Designing a minibinder against ribosomal protein bS18-alanine N-acetyltransferase

The site on this Pseudomonadota enzyme posed a problem of mixed chemistry. Its helices, strands and loops placed acidic and basic side chains among aromatic rings and small nonpolar groups, so a partner had to cover hydrophobic surface without stranding a charge.

Target sequence: MVRKFSESESISRDGLTEQIRPMQPGDVPAVLSIERRSYHFPWSETIFRDCMRAGYFCRVLEREGIVRGYGIMSVGAGESHMLNLCVDPGYRREGCARKLLGLLIQQARVAGAESMYLEVRPSNIAAINLYNSIGFNEIHVRPDYYPAESGREDALVLGRDLTFFV

Starting binder, 76 residues: MVSIYLDIIFFLEDGRRVRLVYKGYSPRDTPEELERIARSLAEEFLRENGLKAEEVIVFKPRGGRPQPPIRLDLNR

Modelled complex:
Amino acid sequence: MVRKFSESESISRDGLTEQIRPMQPGDVPAVLSIERRSYHFPWSETIFRDCMRAGYFCRVLEREGIVRGYGIMSVGAGESHMLNLCVDPGYRREGCARKLLGLLIQQARVAGAESMYLEVRPSNIAAINLYNSIGFNEIHVRPDYYPAESGREDALVLGRDLTFFV
Amino acid sequence: MVSIYLDIIFFLEDGRRVRLVYKGYSPRDTPEELERIARSLAEEFLRENGLKAEEVIVFKPRGGRPQPPIRLDLNR
Repeated sequence: MVRKFSESESISRDGLTEQIRPMQPGDVPAVLSIERRSYHFPWSETIFRDCMRAGYFCRVLEREGIVRGYGIMSVGAGESHMLNLCVDPGYRREGCARKLLGLLIQQARVAGAESMYLEVRPSNIAAINLYNSIGFNEIHVRPDYYPAESGREDALVLGRDLTFFV
Repeated sequence: MVSIYLDIIFFLEDGRRVRLVYKGYSPRDTPEELERIARSLAEEFLRENGLKAEEVIVFKPRGGRPQPPIRLDLNR
């Protein structure tokens, strides 16, 4: 068995062991299960595997050995992009998305990124509130960017400076 | 003009992975326009460096929800 490398480890509020670690190919079924339950337009299995093959930062958050969330980020040309950040809808009580994002911001800084960008649906109020609370601000709108059931939805482009610790 | 960022990942026939990150401007950032730009960049990069790619994947950085990466068919 290949020993999984942990990048953070803590005890959650309910006393269970929690860690964030690199995503492995064996995690993909659990990740897809969460993805399909979380989004109307989920990523495919192929997209997750492509991100890992591309060498992107692909991380899972697990509790007692069970994947509860994941984040995928790329870093290049002095900037970083959060491509996917998701927590199992049944386990949102413990600030897991904030922990994942915080770790990925730290890893982006170490990898040389001076900024982080993401796109989010305006209808995703919870995600927008999270991003605002940790220093992201709206910098642009991409019209009709996302698919929707009746037409398309804009994307809000949010950004954060990583060169200053605030 | 719209600011664009393209992350072009080359999986070379010799097994190497190479990245070309493009930051630029375009009148539009439609999927069709971004694919055209990425194809031109990828073809030029491979030609100028004497490289052959088995597969080329283009990510358009997209926080939140999905448009899949573009797969380039460079046999045209």

All structures and binding effects described here came from computational prediction, and none was measured. Each step applied one or more mutations to the best design so far, the incumbent, and was compared with it. Mutated residues always belong to the binder.

Step 1. Asp7Gly was predicted to be strongly deleterious. In the binder's first strand, Asp7 had hydrogen-bonded to and rested against target Tyr56. With glycine, the binder could not be placed reliably. Losing an acceptor for the tyrosine hydroxyl may explain this, although glycine also tends to weaken strands.

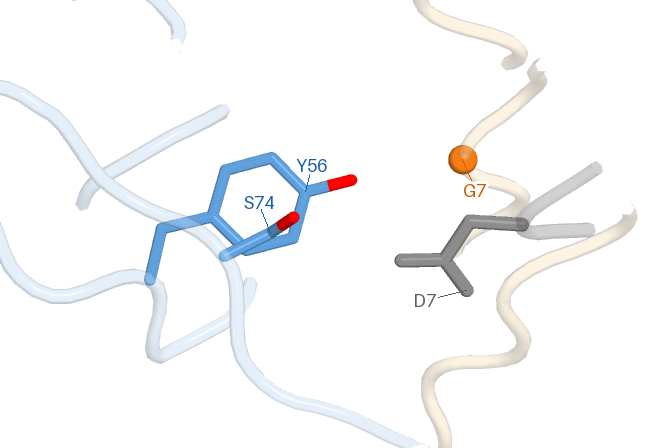
Asp7Gly near target Tyr56 and Ser74, with the old side chain in gray, the new residue in orange and target residues in blue. Only one of the repeated predictions is pictured each time, with dashes for its possible hydrogen bonds; the description keeps to bonds found in a majority of the models.

Step 2. Together, Asp7Glu, Phe59His and Pro61Ser were predicted to destabilize the complex severely. Besides the Asp7 bond, they altered third-strand Phe59, which had covered target Asp50, Cys51, Ala54 and Tyr56, and loop residue Pro61, which had touched target His81. No dependable binding mode emerged. A longer acid and two more polar side chains may have fitted poorly, but their effects could not be separated.

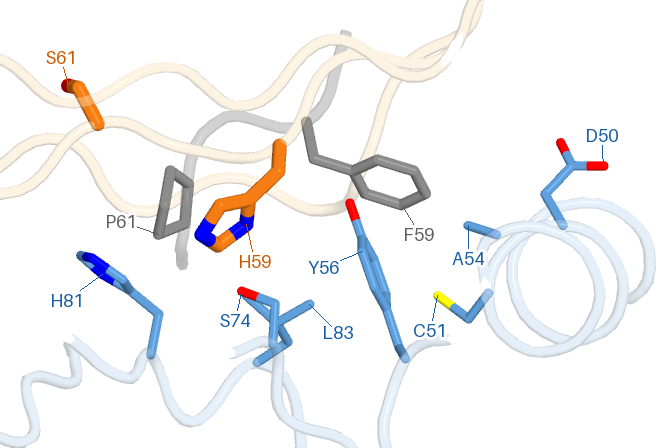
Phe59His and Pro61Ser with target Asp50, Cys51, Ala54, Tyr56 and His81.

Step 3. The combination of Tyr5Ser, Ile57Asp and Gln67Trp was also predicted to be highly deleterious. First-strand Tyr5 had bonded to the backbone of target Gly76 and lain against Glu79 and His81. Third-strand Ile57 had touched target Asp50, and loop residue Gln67 had bonded to the target's Tyr145 backbone. The new arrangement was uncertain, leaving lost packing, repulsion between aspartates and tryptophan's bulk all as possible causes.

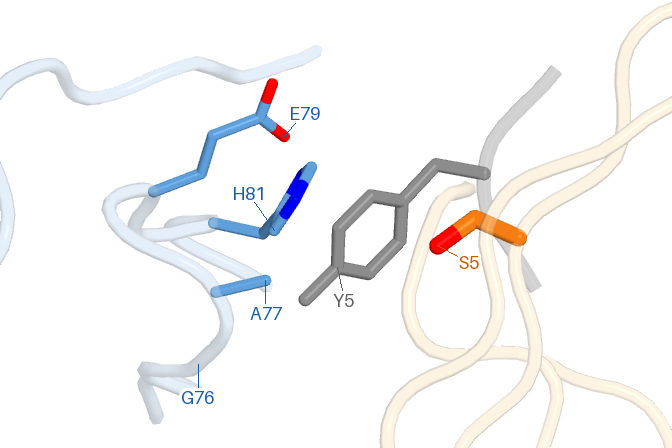
Tyr5Ser with target Gly76, Ala77, Glu79 and His81.

Step 4. Arg62Leu was predicted to be neutral, and the incumbent stayed. This loop arginine had only grazed the target. Leucine settled against target His81 and Glu119 and made a backbone hydrogen bond to Tyr145, but the added contacts brought no evident gain.

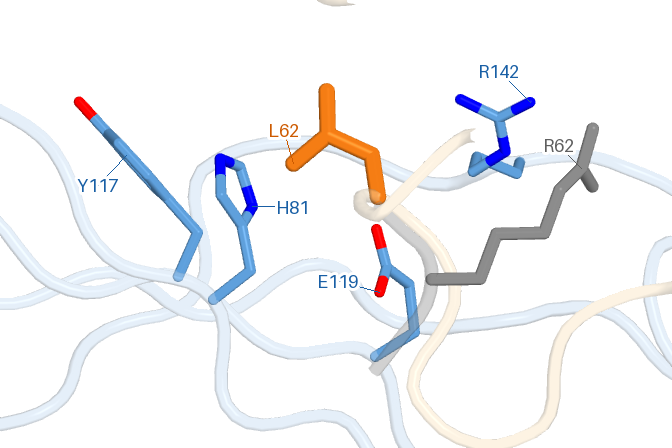
Arg62Leu with target His81, Tyr117, Glu119 and Arg142, the old binder superimposed on the new pose.

Step 5. Tyr5Arg was predicted to destabilize the complex. Arginine kept the bond to the target's Gly76 backbone, formed a salt bridge with Glu79 and hydrogen-bonded to His81. Elsewhere, binder Asp29 lost its salt bridge to target Arg142. The new polar bonds apparently did not compensate for that loss or for the flat ring's packing.

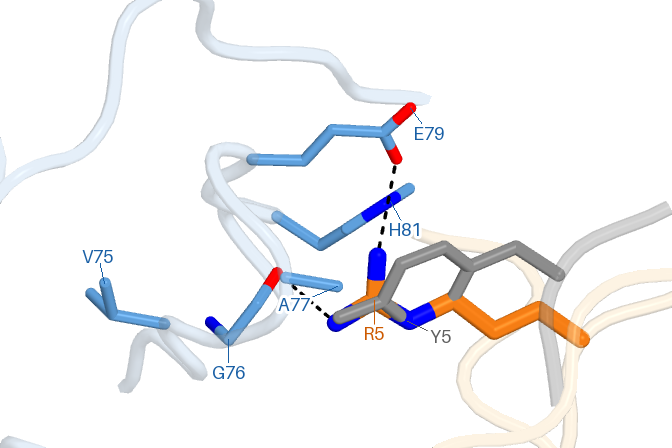
Tyr5Arg with target Gly76, Glu79 and His81.

Step 6. For Phe11Asn, the prediction was strongly deleterious. The first-strand ring had lain against target Arg53, whereas the small, polar asparagine made no lasting contact. Binder Glu55 also lost its salt bridge to that arginine, and binder Arg17 came close to its positive charge. The ring may therefore have helped organize the surrounding charges.

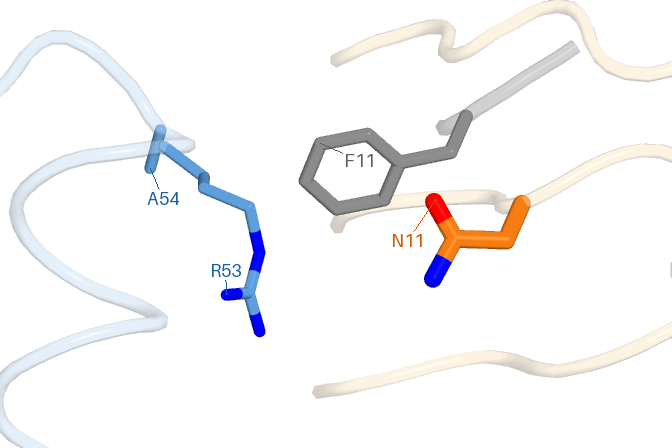
Phe11Asn with target Arg53 and Ala54.

Step 7. Val21Ile, Glu43Arg and Pro68Ala were jointly predicted to be beneficial. In the second strand, the larger isoleucine extended valine's contact with target Ala77 to Gly76. Binder position 43, in the helix, stayed clear of the target, and loop residue Ala68 touched target Ile47 as proline had. Binder Arg62 gained a salt bridge to target Glu79, while binder Asp29 lost its bridge to Arg142. No single mutation could be credited, and all three were carried forward.

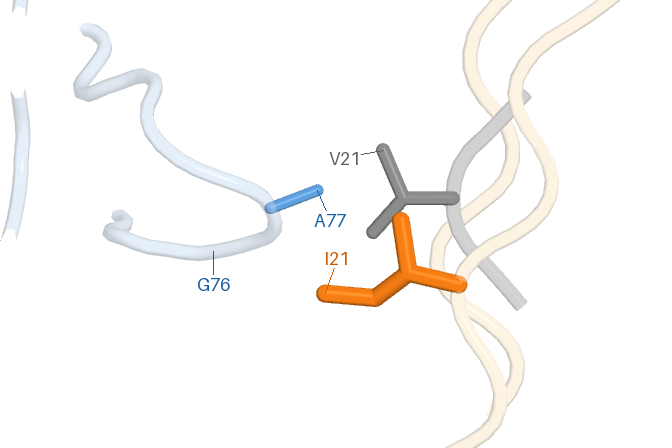
Val21Ile with target Gly76 and Ala77.

Step 8. Asp7Tyr was predicted to destabilize the complex greatly. The aspartate had still been bonded to target Tyr56, and its replacement left no trustworthy model of the complex. Since both glycine and tyrosine fared badly, the position seemed to need a compact hydrogen-bond acceptor.

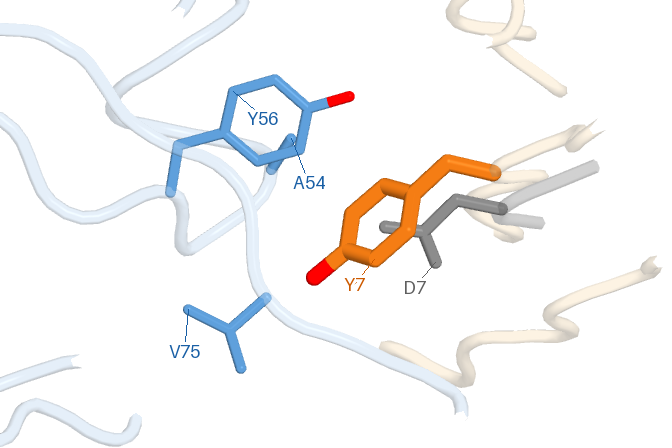
Asp7Tyr with target Ala54, Tyr56 and Val75.

Step 9. Lys23Tyr, Pro66Tyr and Arg71Asp, made together, were predicted to be deleterious. Second-strand Tyr23 replaced lysine's salt bridge to target Glu79 with a hydrogen bond and packing. Loop position 66 moved from target Trp43 to Tyr146 and Pro147. In the fourth strand, Asp71 gave up arginine's bridge to target Asp50 and made no stable contact. Losing two ion pairs was a plausible cause, though no mutation was isolated.

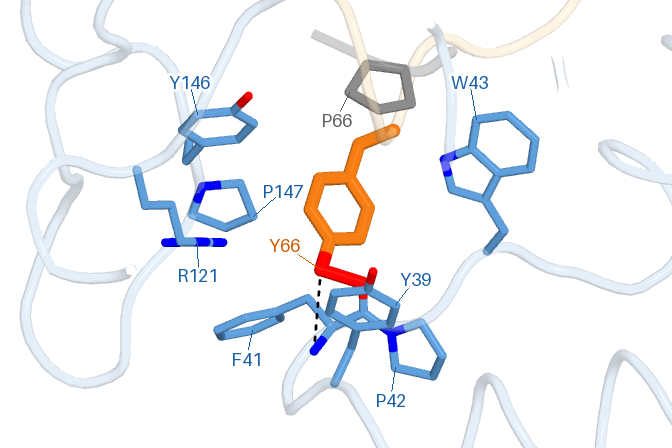
Pro66Tyr with target Trp43, Tyr146 and Pro147.

Step 10. A large destabilization was predicted for Ile9Lys. The first-strand isoleucine had rested on target Ala54. Lysine still touched that residue, bonded to its backbone and reached Tyr56, while binder Arg17 lost contact with the alanine. Placing a charge on this largely nonpolar patch probably cost more than the new bond returned.

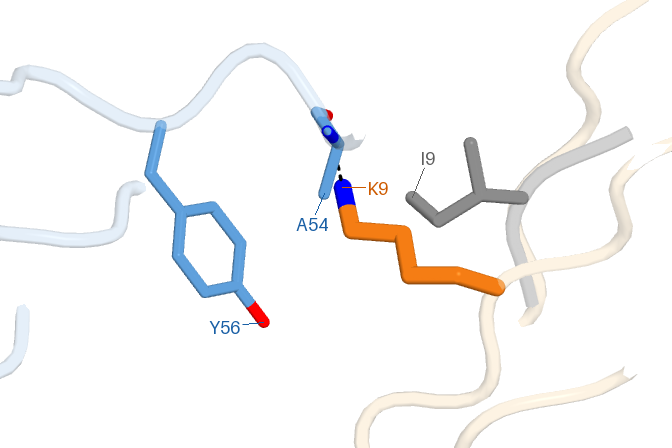
Ile9Lys with target Ala54 and Tyr56.

Step 11. Phe11Arg was predicted to be strongly deleterious. Like asparagine, arginine failed to maintain the ring's contact with target Arg53. Charge repulsion may have contributed, but lost packing was the explanation common to both variants.

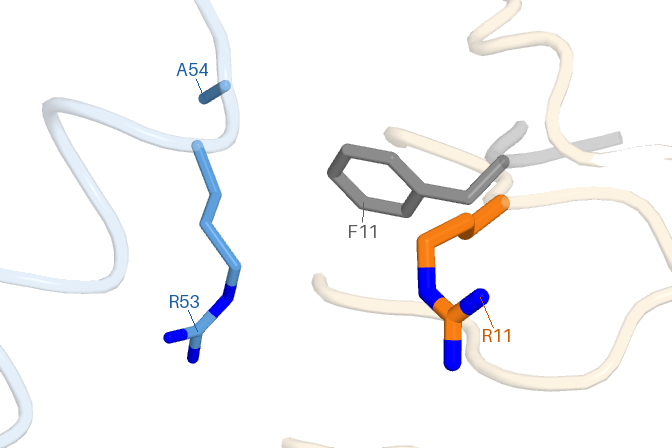
Phe11Arg with target Arg53 and Ala54.

Step 12. The complex was predicted to be destabilized by Phe59Arg. Arginine left the patch formed by target Asp50, Cys51, Ala54 and Tyr56 for His81 and Leu83, and binder Asp7 lost its bond to Tyr56. Binder Gln67 gained contacts with target Leu83 and Glu119, but these apparently could not replace the ring's hydrophobic cover.

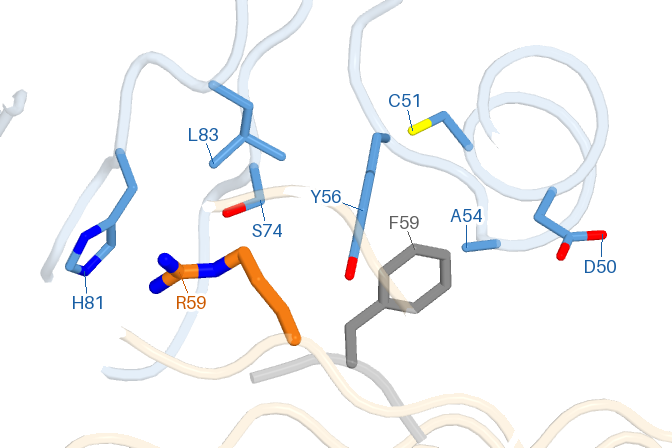
Phe59Arg with target Cys51, Ala54, Tyr56, His81 and Leu83.

Step 13. Arg65Glu was predicted to be deleterious. In the incumbent, this loop arginine lay against target Tyr145 and bonded to it through its backbone, close to the positive Arg152. Glutamate removed that like-charge pairing but only brushed target Tyr146, suggesting that the lost contacts mattered more.

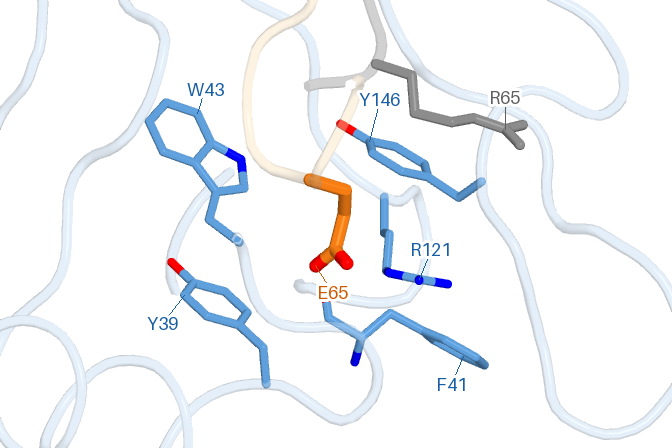
Arg65Glu with target Tyr39, Trp43, Arg121 and Tyr146, the old binder overlaid on the new pose.

Step 14. Pro66Phe was predicted to stabilize the complex and entered the incumbent. Proline had touched target Trp43, whereas phenylalanine nestled against Tyr145, Tyr146 and Pro147, a ring-rich surface suited to an aromatic partner. Neighboring binder Arg65 now made backbone hydrogen bonds to target Trp43 and Leu83, so loop rearrangement may also have helped. Tyrosine had reached much the same surface in step 9, hinting that the accompanying mutations caused that setback.

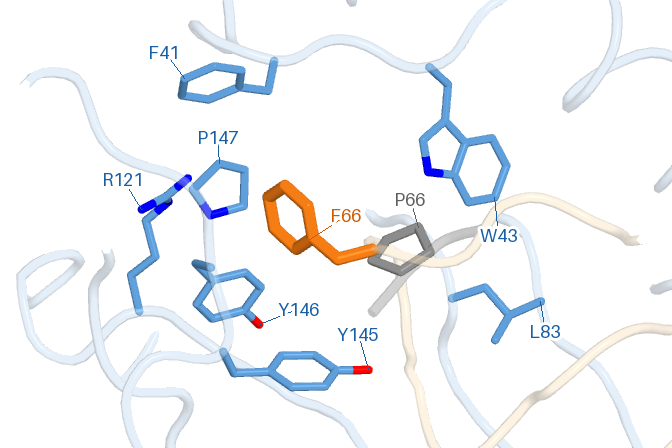
Pro66Phe with target Trp43, Tyr145, Tyr146 and Pro147.

Step 15. Arg65Gln was predicted to destabilize the complex. In this incumbent, the arginine formed a salt bridge with target Glu35, lay against Tyr39 and Trp43, and bonded to the Phe41 backbone. Glutamine merely skimmed target Tyr145 and Arg152, and binder Gly64 lost its bond to target Glu119. As with glutamate, a shorter side chain lacking positive charge seemed unable to anchor the loop.

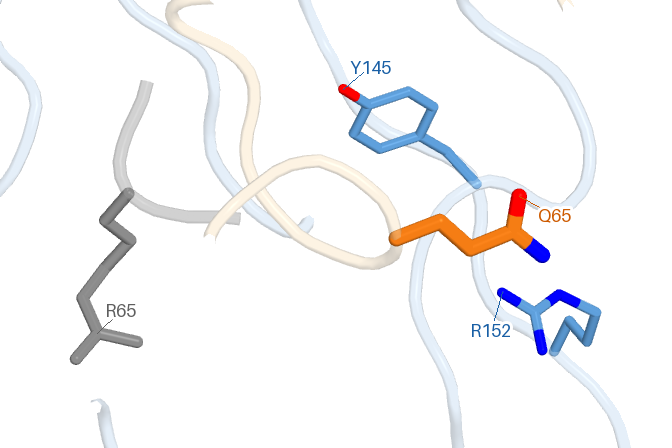
Arg65Gln with target Tyr145 and Arg152, the old binder superimposed on the new pose.

Step 16. Phe11Leu, Phe59Gln and Pro61Leu were together predicted to be severely deleterious. Leu11 and Leu61 retained packing on target Arg53 and His81, respectively, although position 61 lost a backbone bond. Gln59 abandoned the Ala54 patch for target Leu83, and binder Asp7 let go of target Tyr56. The resemblance to step 12 cast suspicion on position 59 without clearing the leucines.

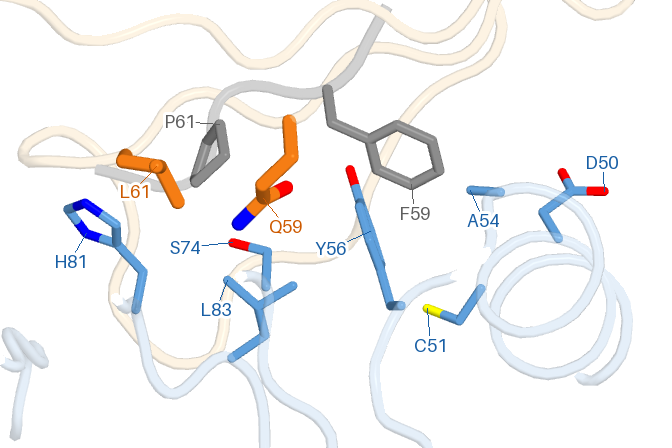
Phe59Gln and Pro61Leu with target Ala54, Tyr56, His81 and Leu83.

Step 17. Gly63Tyr had a neutral predicted effect and was not kept. This loop position retained its backbone bond to target Tyr145, and the new ring added packing there. Binder Arg65, however, lost its backbone bond to target Leu83, perhaps cancelling the gain.

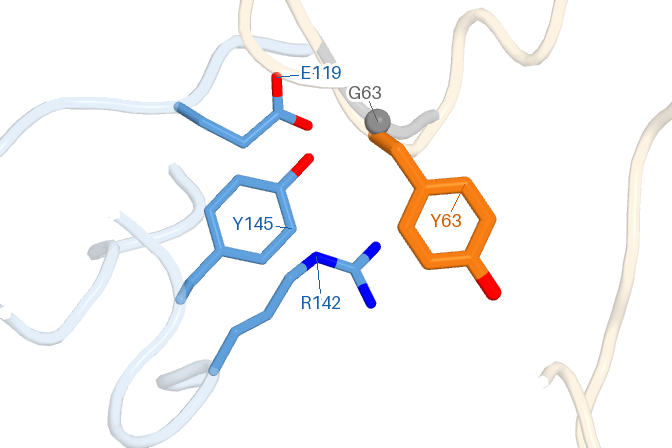
Gly63Tyr with target Glu119, Arg142 and Tyr145.

The best design came from step 14 and carried Val21Ile, Glu43Arg, Pro66Phe and Pro68Ala. It was predicted to form a far more stable complex than the starting binder, with a confidently modelled interface.

Final sequence: MVSIYLDIIFFLEDGRRVRLIYKGYSPRDTPEELERIARSLAREFLRENGLKAEEVIVFKPRGGRFQAPIRLDLNR

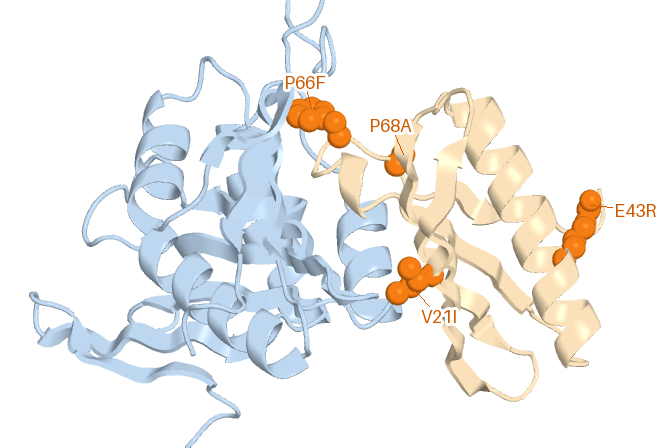
The final complex, with the target in pale blue, the binder in pale orange and side chains differing from the start as orange spheres.

On the binder's sheet, the predictions favored a compact acceptor, Asp7, for target Tyr56, and nonpolar cover from Ile9 and Phe59 around target Ala54. They also favored rings at binder positions 11, against target Arg53, and 5, beside target Gly76 and Glu79. In the binder's loop, they favored Arg65 reaching target Glu35 among aromatic residues, and Phe66 on target Tyr145, Tyr146 and Pro147. Binder Ile21 and the salt bridges from Lys23 and Arg71 to target Glu79 and Asp50 were supported only by combined mutations, while positions 62 and 63 each tolerated a substitution. The changes to avoid were replacing Asp7 or Arg65 and trading hydrophobic or aromatic packing for polar groups, even where those groups made new hydrogen bonds.